# A helical minibinder against the major MR/P fimbria protein

A surface of threonine-rich strands and loops bearing glycines and acidic residues offers few large hydrophobic groups to bury. A binder has to fit against short side chains while finding partners for carboxylates and exposed backbone. This was the problem posed by a site on the major MR/P fimbria protein of Proteus mirabilis.

Target sequence: ADQGHGTVKFVGSIIDAPCSITPDTENQTVPLGQISTAALKDGGRSNSRDFKISLENCTTETYKTVQTTFTGSEATEVLEGSLGIEGIAKNAAVVITDAGGKQIKLGTPSAAQNLRDGNNDLNFAAYLQGSASEAAVPGDFTAIATFALTYQ

Starting binder, 88 residues: SALEEYYKRLEKMLKGFRKTHERLIANTNAMIADLEEQLKDDGLSDKKRKILEKRLARLKQMKVLDERQGEEMEQMYRDKMEAVKAAQ

A model of the two together, with the target as the first chain:
Amino acid sequence: ADQGHGTVKFVGSIIDAPCSITPDTENQTVPLGQISTAALKDGGRSNSRDFKISLENCTTETYKTVQTTFTGSEATEVLEGSLGIEGIAKNAAVVITDAGGKQIKLGTPSAAQNLRDGNNDLNFAAYLQGSASEAAVPGDFTAIATFALTYQ
Amino acid sequence: SALEEYYKRLEKMLKGFRKTHERLIANTNAMIADLEEQLKDDGLSDKKRKILEKRLARLKQMKVLDERQGEEMEQMYRDKMEAVKAAQ
């Protein structure tokens, strides 16, 4: 019988990019919390929750700025450029914003951010947006966005 | 049924994902086309030409990676839809 053998698996990728993305922010979950239907009434919204994409080992010799584009299932019926939710909850969508609270529409690049050598944080926020025309249906939800970084 | 409604919602979400992903790819294609047009300029210095060529190569590589990510997301939606179908 085997008396104490095992394996350790190391996974990752090598990319041709001026920065590495930290594993914690490459794939992350942002909890939006429990949001009352009262907060979403008549096109209301939840409080925003901050999140970031952390870049490390950046070099700025060739590329000076970065933009972030989020993609996902658009919920135009709630708000143009917003991210649709999946699950039991209905008639709400996730809105992704820059650090100043301005919406970043799905498929549209964010404003460019200057890069510094070393570490850079790309700061965003997200909130749940209710429909102006239909009452939110309570329940659990998930929304998934992917992101792509464009360096210039 | 509830399962049929969920399946239709997943289909709608897949179509919605395709639309926003296509915007990302279209933007990258536009950037590639712009760089390719700039590289037709016979007046470019050797230094400027090398910079533009490097940027073009990187955009093309980014496009491959973005397309792969899109395929992974489509497969995720299809897997969920198959699971709903199997549950009926």

Every structure and outcome described here was predicted, and none was measured.

Two binder helices met the site. Helix 1 ran from the loop around target E86, past target E74, toward target Q152. Helix 2 returned from target Y63 along the strand carrying target T150 and T146. In each trial, a script applied mutations to the parent sequence, meaning the best design so far.

## The acidic loops and the Y63 end of the target

Trial 1 made K12R+G16L+Q61K. Binder K12 had formed a salt bridge with target E77, while G16 lay lightly against target G72, S73 and E74, and Q61 grazed target D16. With these mutations installed, the binder was predicted to be far inferior. It could not be placed reliably on the target. Leucine may have needed room that glycine had left for the loop, although its effect was not isolated.

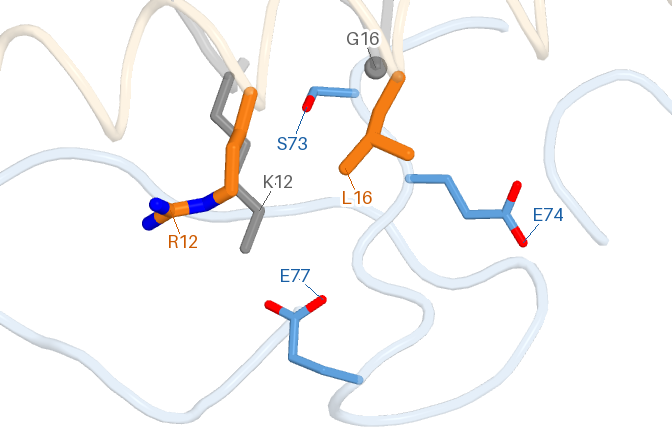
G16L and K12R are shown near target S73, E74 and E77, with old side chains gray, new ones orange and target residues blue. Here and below, any dashes link polar atoms that lie close in one sampled model; the text goes by what most predictions agree on, which may be fewer bonds.

Trial 2 made R55Y+R58N+L59A. Both arginines had rested on target Y63, and R58 also reached target A17 and the D16 backbone; L59 had no lasting contact. Once mutated, the binder was expected to bind worse. Y55 hydrogen-bonded to the target T62 backbone and N58 to target Y63, while the bond to D16 disappeared. This exchange did not clearly explain the decline.

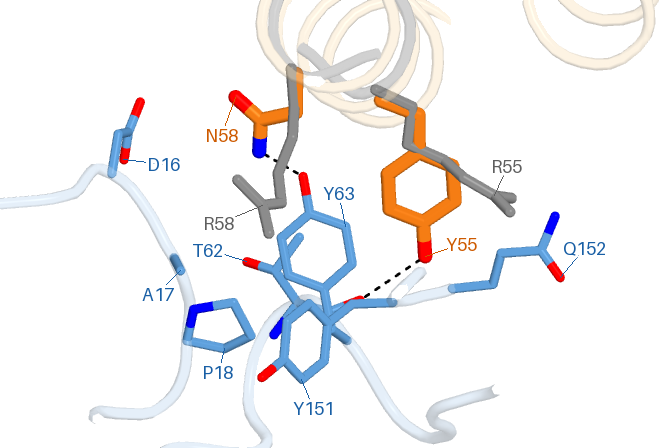
R58N and R55Y are shown with target D16, A17, T62 and Y63.

Trial 3 combined R9H+M13F+Q69Y. Binder R9 had hydrogen-bonded to the backbone of target I85, G87 and A89, M13 had touched target S73 and E86, and Q69 had lain on target T146. In the presence of these mutations, modelled binding appeared diminished. F13 spread onto target G84 and I85, but H9 merely leaned on target E86 and Y69 made little contact. Histidine was probably too short to replace arginine as a donor to several backbone carbonyls.

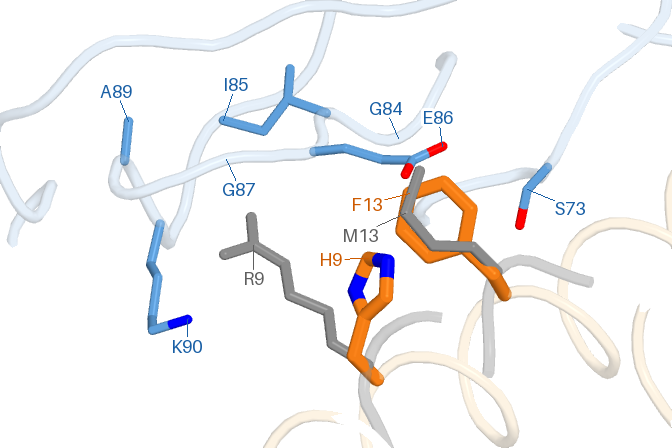
M13F and R9H are shown beside target S73 and the loop around E86.

Trial 4 made L10R+M73Y. Binder L10 had skimmed target E86, and M73 had covered target I144 and T146. The variant's predicted engagement with the target faded sharply. R10 formed a salt bridge with target E86, but binder Y6 lost its hydrogen bond there, and Y73 scarcely met the target. Either competition for the carboxylate or the poor fit of a rigid ring could have been responsible.

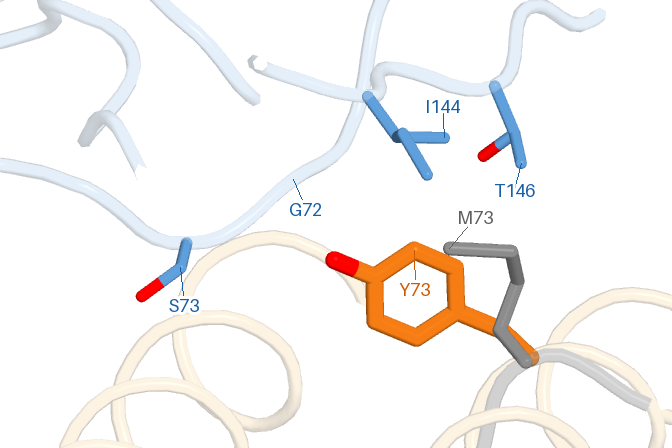
M73Y is shown with target G72, S73, I144 and T146.

Trial 5 made L10K+R58G, replacing the leucine near target E86 and the arginine that spanned target D16, A17 and Y63. Placed in the parent sequence, the pair seemed unfavorable to predicted binding. K10 paired with target E86, binder Y6 again lost its bond, and G58 only brushed target Y63. The added salt bridge apparently could not offset the contacts given up.

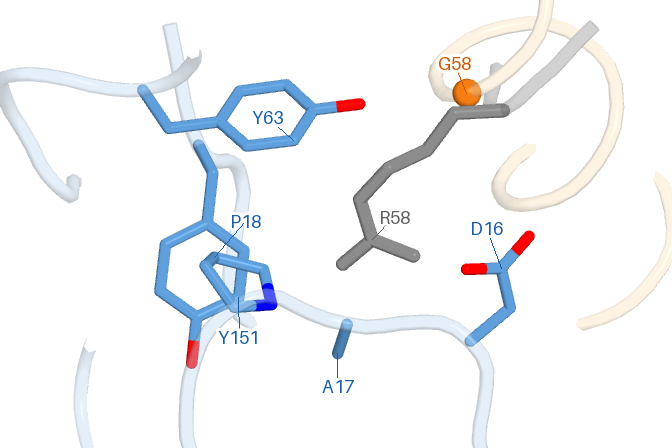
R58G is shown near target D16, A17 and Y63.

## The center around target G72 and its flanks

Trial 6 made T20S+L59A+E71A. Binder T20 had nestled against target T71, E74 and L106 and hydrogen-bonded to the G72 backbone; the other two had no stable partners. Introducing these mutations kept predicted affinity about the same. S20 preserved those contacts, suggesting that threonine's methyl group was dispensable. The parent sequence was retained.

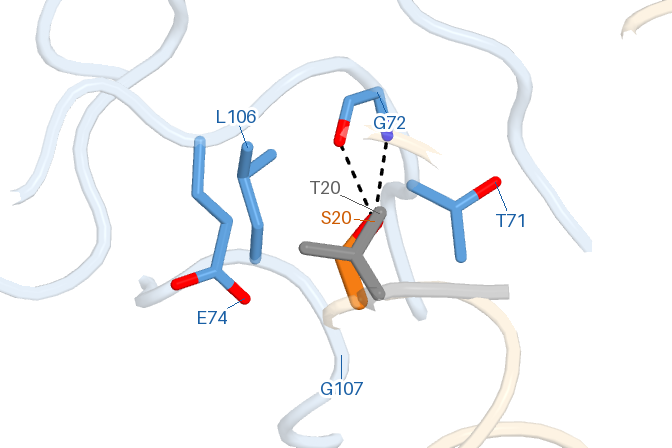
T20S is shown among target T71, G72, E74 and L106.

Trial 7 combined K12R+K54A+D66G. Binder K12 had paired with target E77, whereas K54 only grazed target T62 and Y63, and D66 target A148. With these installed, the binder was computed to be roughly equivalent and was not carried forward. R12 lost the salt bridge, the A54 backbone bonded to target Y63, and binder K19 paired with target E74. The E77 bridge therefore looked replaceable, and K12R became a less likely cause of the result in trial 1.

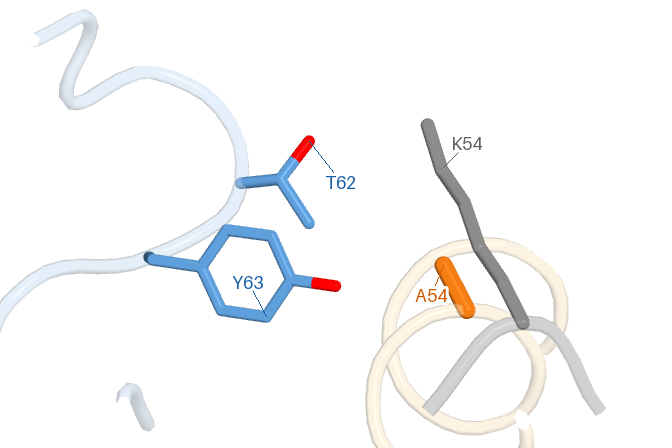
K54A is shown beside target T62 and Y63.

Trial 8 made F17Y+R55Y+R58Q. Binder F17 had covered target G72, and both arginines had met target Y63, with R58 extending to target D16 and A17. With these changes made, the binder was predicted to bind worse. Y17 added target T71 and S73, and Y55 added target T62 and Q152, but Q58 kept only Y63. Binder R9 lost its bond to target I85 and L24 left target T71, so the new contacts may have come at the expense of helix 1's fit.

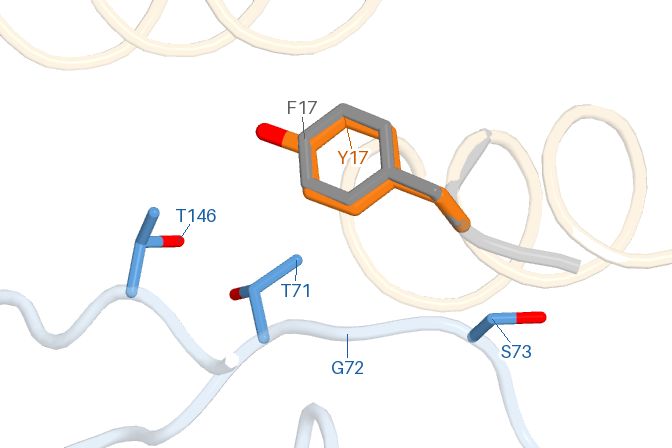
F17Y is shown with target T71, G72, S73 and T146.

Trial 9 made R9M+G16Q+T20L. Binder R9 had held the backbone around target G87, G16 had faced target G72 through E74, and T20 had bonded to target G72. In their replacements' presence, modelled binding appeared greatly diminished. No dependable arrangement of the complex emerged. Methionine could not supply arginine's hydrogen bonds, and the resemblance to trial 1 again suggested crowding at binder position 16.

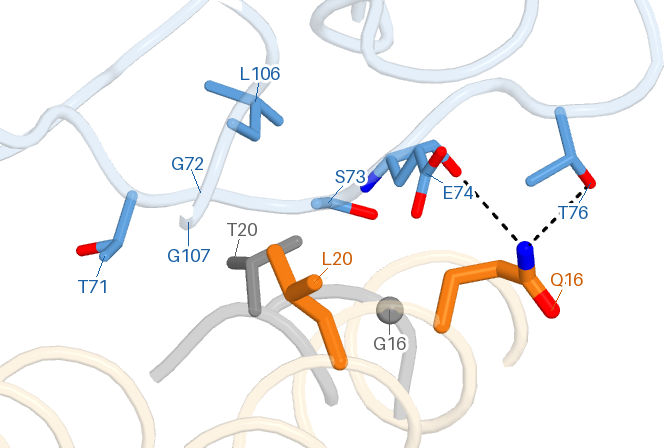
T20L and G16Q are shown near target G72, S73, E74 and L106.

Trial 10 made T20M+R58L+Q69L. Binder T20 and R58 had bonded to the backbone of target G72 and D16, respectively, and Q69 had touched target T146. The variant's predicted engagement remained about steady, and the parent sequence stayed. Both hydrogen bonds vanished and L69 made little contact, but M20 extended to target G107 and L58 still lay against target A17 and Y63. Nonpolar packing may have compensated.

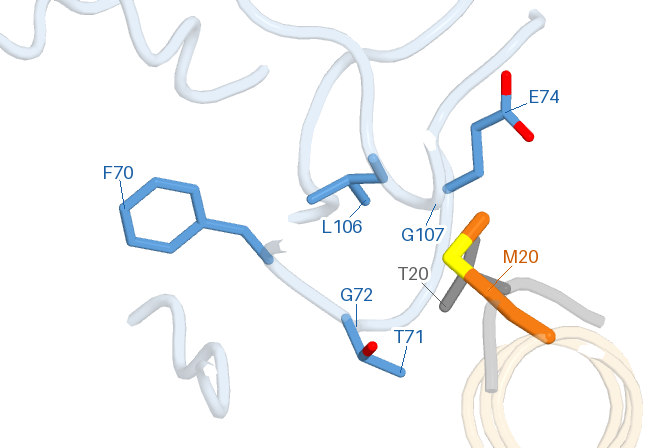
T20M is shown among target T71, E74, L106 and G107.

## The target's terminal strand and E74 loop

Trial 11 made R23K+R58Y. Binder R23 had paired with target E74, bonded to the L106 backbone and touched G107; binder R58 had spanned target D16, A17 and Y63. In the parent sequence, the pair seemed inconsequential for predicted binding and was not kept. K23 retained only target G107, while Y58 hydrogen-bonded to the backbone of target L149 and Y151. A loss on one helix may have cancelled a gain on the other.

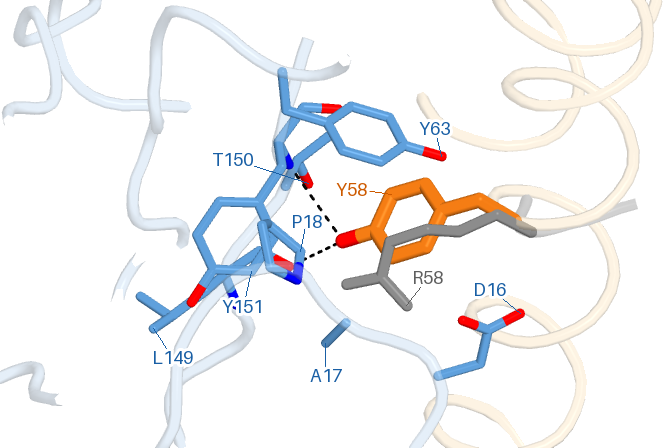
R58Y is shown with target D16, Y63, L149 and Y151.

Trial 12 made L35Y+R58N. Binder L35 had lacked a lasting contact, while R58 had met target D16, A17 and Y63. Introducing the pair raised predicted affinity, and this design became the parent sequence. Y35 hydrogen-bonded to target Q152, and N58 preserved the contacts with target D16 and Y63. Tyrosine's reach and hydroxyl plausibly extended the interface, though neither mutation was tested alone.

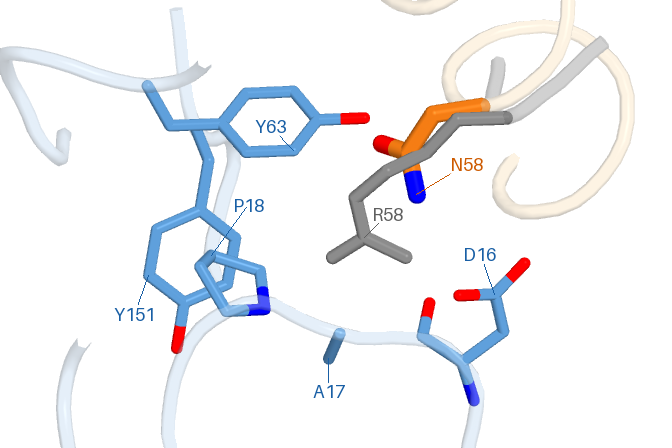
R58N is shown near target D16, A17, Y63 and Y151.

Trial 13 made K19R+R55W. In the new parent sequence, K19 had no regular partner, and R55 touched target Y63 and bonded to the T62 backbone. With both installed, the binder was predicted to be superior, and both were carried forward. R19 engaged target E74 through a salt bridge and a bond to its backbone. W55 kept the arginine's contacts and added target Q152. The guanidinium's multiple donors, the indole's broad face, or both could have helped.

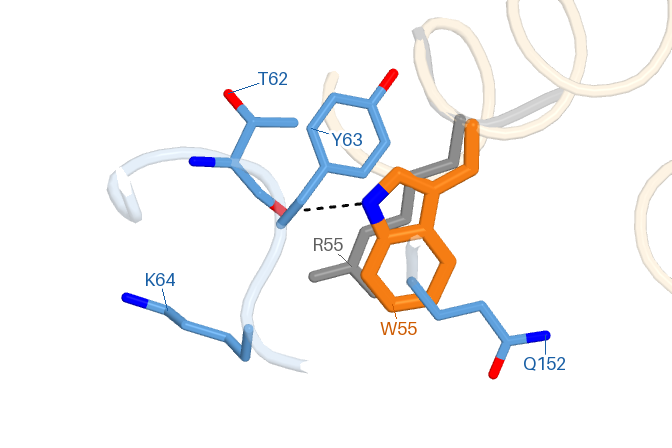
R55W is shown beside target T62, Y63 and Q152.

Trial 14 made F17N+R19Y. Binder F17 had lain over target G72 and S73, and R19 had held target E74. After these changes, the binder was expected to bind worse. N17 kept the same neighbors, but Y19 hardly reached E74, and the backbone bond between binder G16 and target E74 disappeared. A looser hold on that loop was a likely cause, perhaps compounded by asparagine's smaller surface.

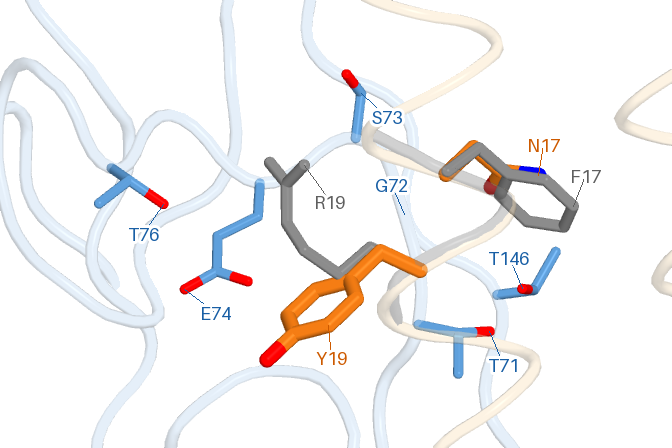
F17N and R19Y are shown with target G72, S73, E74 and T76.

## The target's strand faces and neighboring loops

Trial 15 made L24Y+W55Y. Binder L24 had sat on target T69, T71 and A148, and W55 had met target T62, Y63 and Q152. In the presence of the two tyrosines, computed binding appeared diminished. Both kept their predecessors' partners, so local contacts offered little explanation. Elsewhere, binder Y6 parted from target E86 and M73 from target T146, possibly reflecting a shifted fit.

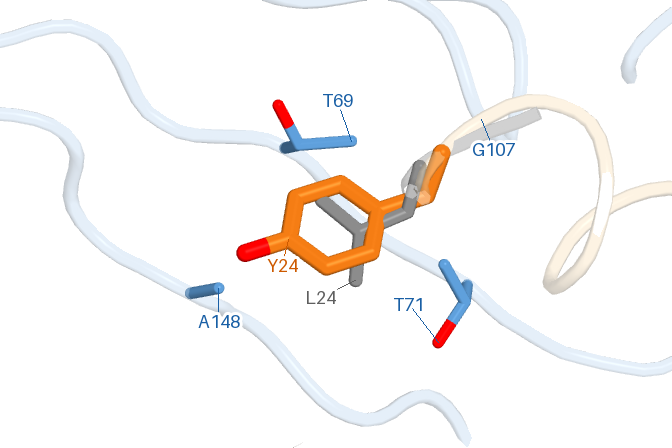
L24Y is shown over target T69, T71 and A148.

Trial 16 combined M31L+K54A+L59Q. Binder M31 had covered target T150 and Q152, K54 had touched target T62 and bonded through its backbone to target Y63, and L59 had skimmed target T150. The variant's predicted engagement intensified, and it became the parent sequence. A54 kept the backbone bond, while L31 and Q59 made only glancing contacts. Binder Y35 now settled against target Q152, which may have helped, but the contacts did not fully explain the gain.

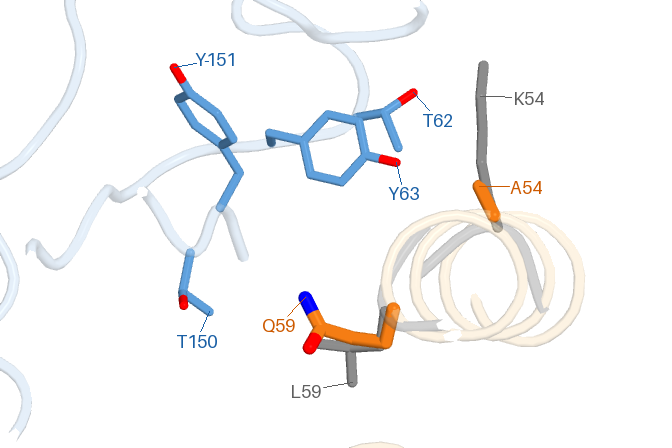
K54A and L59Q are shown with target T62, Y63, T150 and Y151.

Trial 17 made R9L+L24W. Binder R9 had bonded to the backbone of target I85, G87 and A89 despite the nearby positive charge of target K90; L24 had covered target T69, T71 and A148. Placed in the parent sequence, the pair seemed strongly unfavorable to predicted binding. L9 only rested on target E86, while W24 kept leucine's partners. The lost hydrogen bonds were a likely cost, though tryptophan's bulk could have contributed.

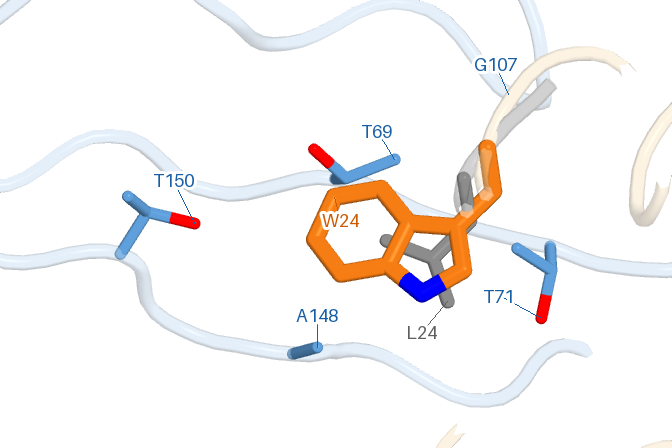
L24W is shown with target T69, T71, A148 and T150.

Trial 18 made R9Q+M13V. Binder R9 had held the same loop backbone, and M13 had touched target S73 and E86. Introducing the pair greatly lowered predicted affinity. V13 kept methionine's partners, but Q9 retained only the bond to target G87, and binder G16 and R19 lost their bonds to the target E74 backbone. Glutamine apparently could not span the loop as arginine had, although valine, which suits helices poorly, may also have mattered.

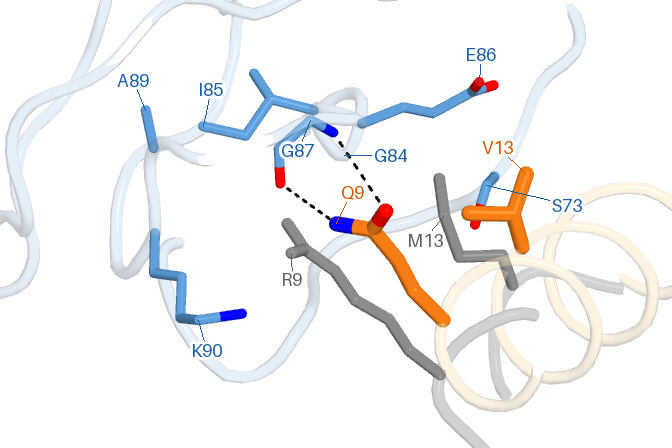
R9Q and M13V are shown near target S73, I85, E86, G87 and A89.

## The whole interface

The best design came from trial 16 and carried K19R+M31L+L35Y+K54A+R55W+R58N+L59Q. It was predicted to bind far better than the start, with a confidently modelled interface.

Final sequence: SALEEYYKRLEKMLKGFRRTHERLIANTNALIADYEEQLKDDGLSDKKRKILEAWLANQKQMKVLDERQGEEMEQMYRDKMEAVKAAQ

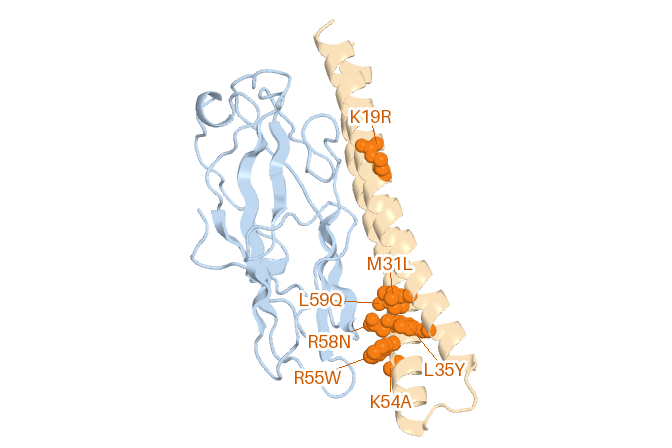
The final complex is shown with the target pale blue, the binder pale orange and side chains that differ from the start as orange spheres.

On helix 1, the predictions favored arginine at position 9 to bond with the target's loop backbone, and arginine at 19 alongside R23 to meet target E74. They favored keeping glycine at 16, with M13, F17 and L24 providing nonpolar cover. Binder position 20 tolerated serine or methionine in place of threonine. At the target's Y63 and Q152 end, they favored binder Y35 and W55, aromatic side chains that can also donate hydrogen bonds. Binder position 58 accepted several chemistries, while Q69 and M73 remained against target T146 and K80 paired with target E86.

The predictions disfavored every binder that replaced R9, M13 or F17, enlarged G16, put a positive charge at 10 or an aromatic ring at 24, or placed tyrosine at 55 or 73. Because mutations always came in groups, each of these preferences remained an inference.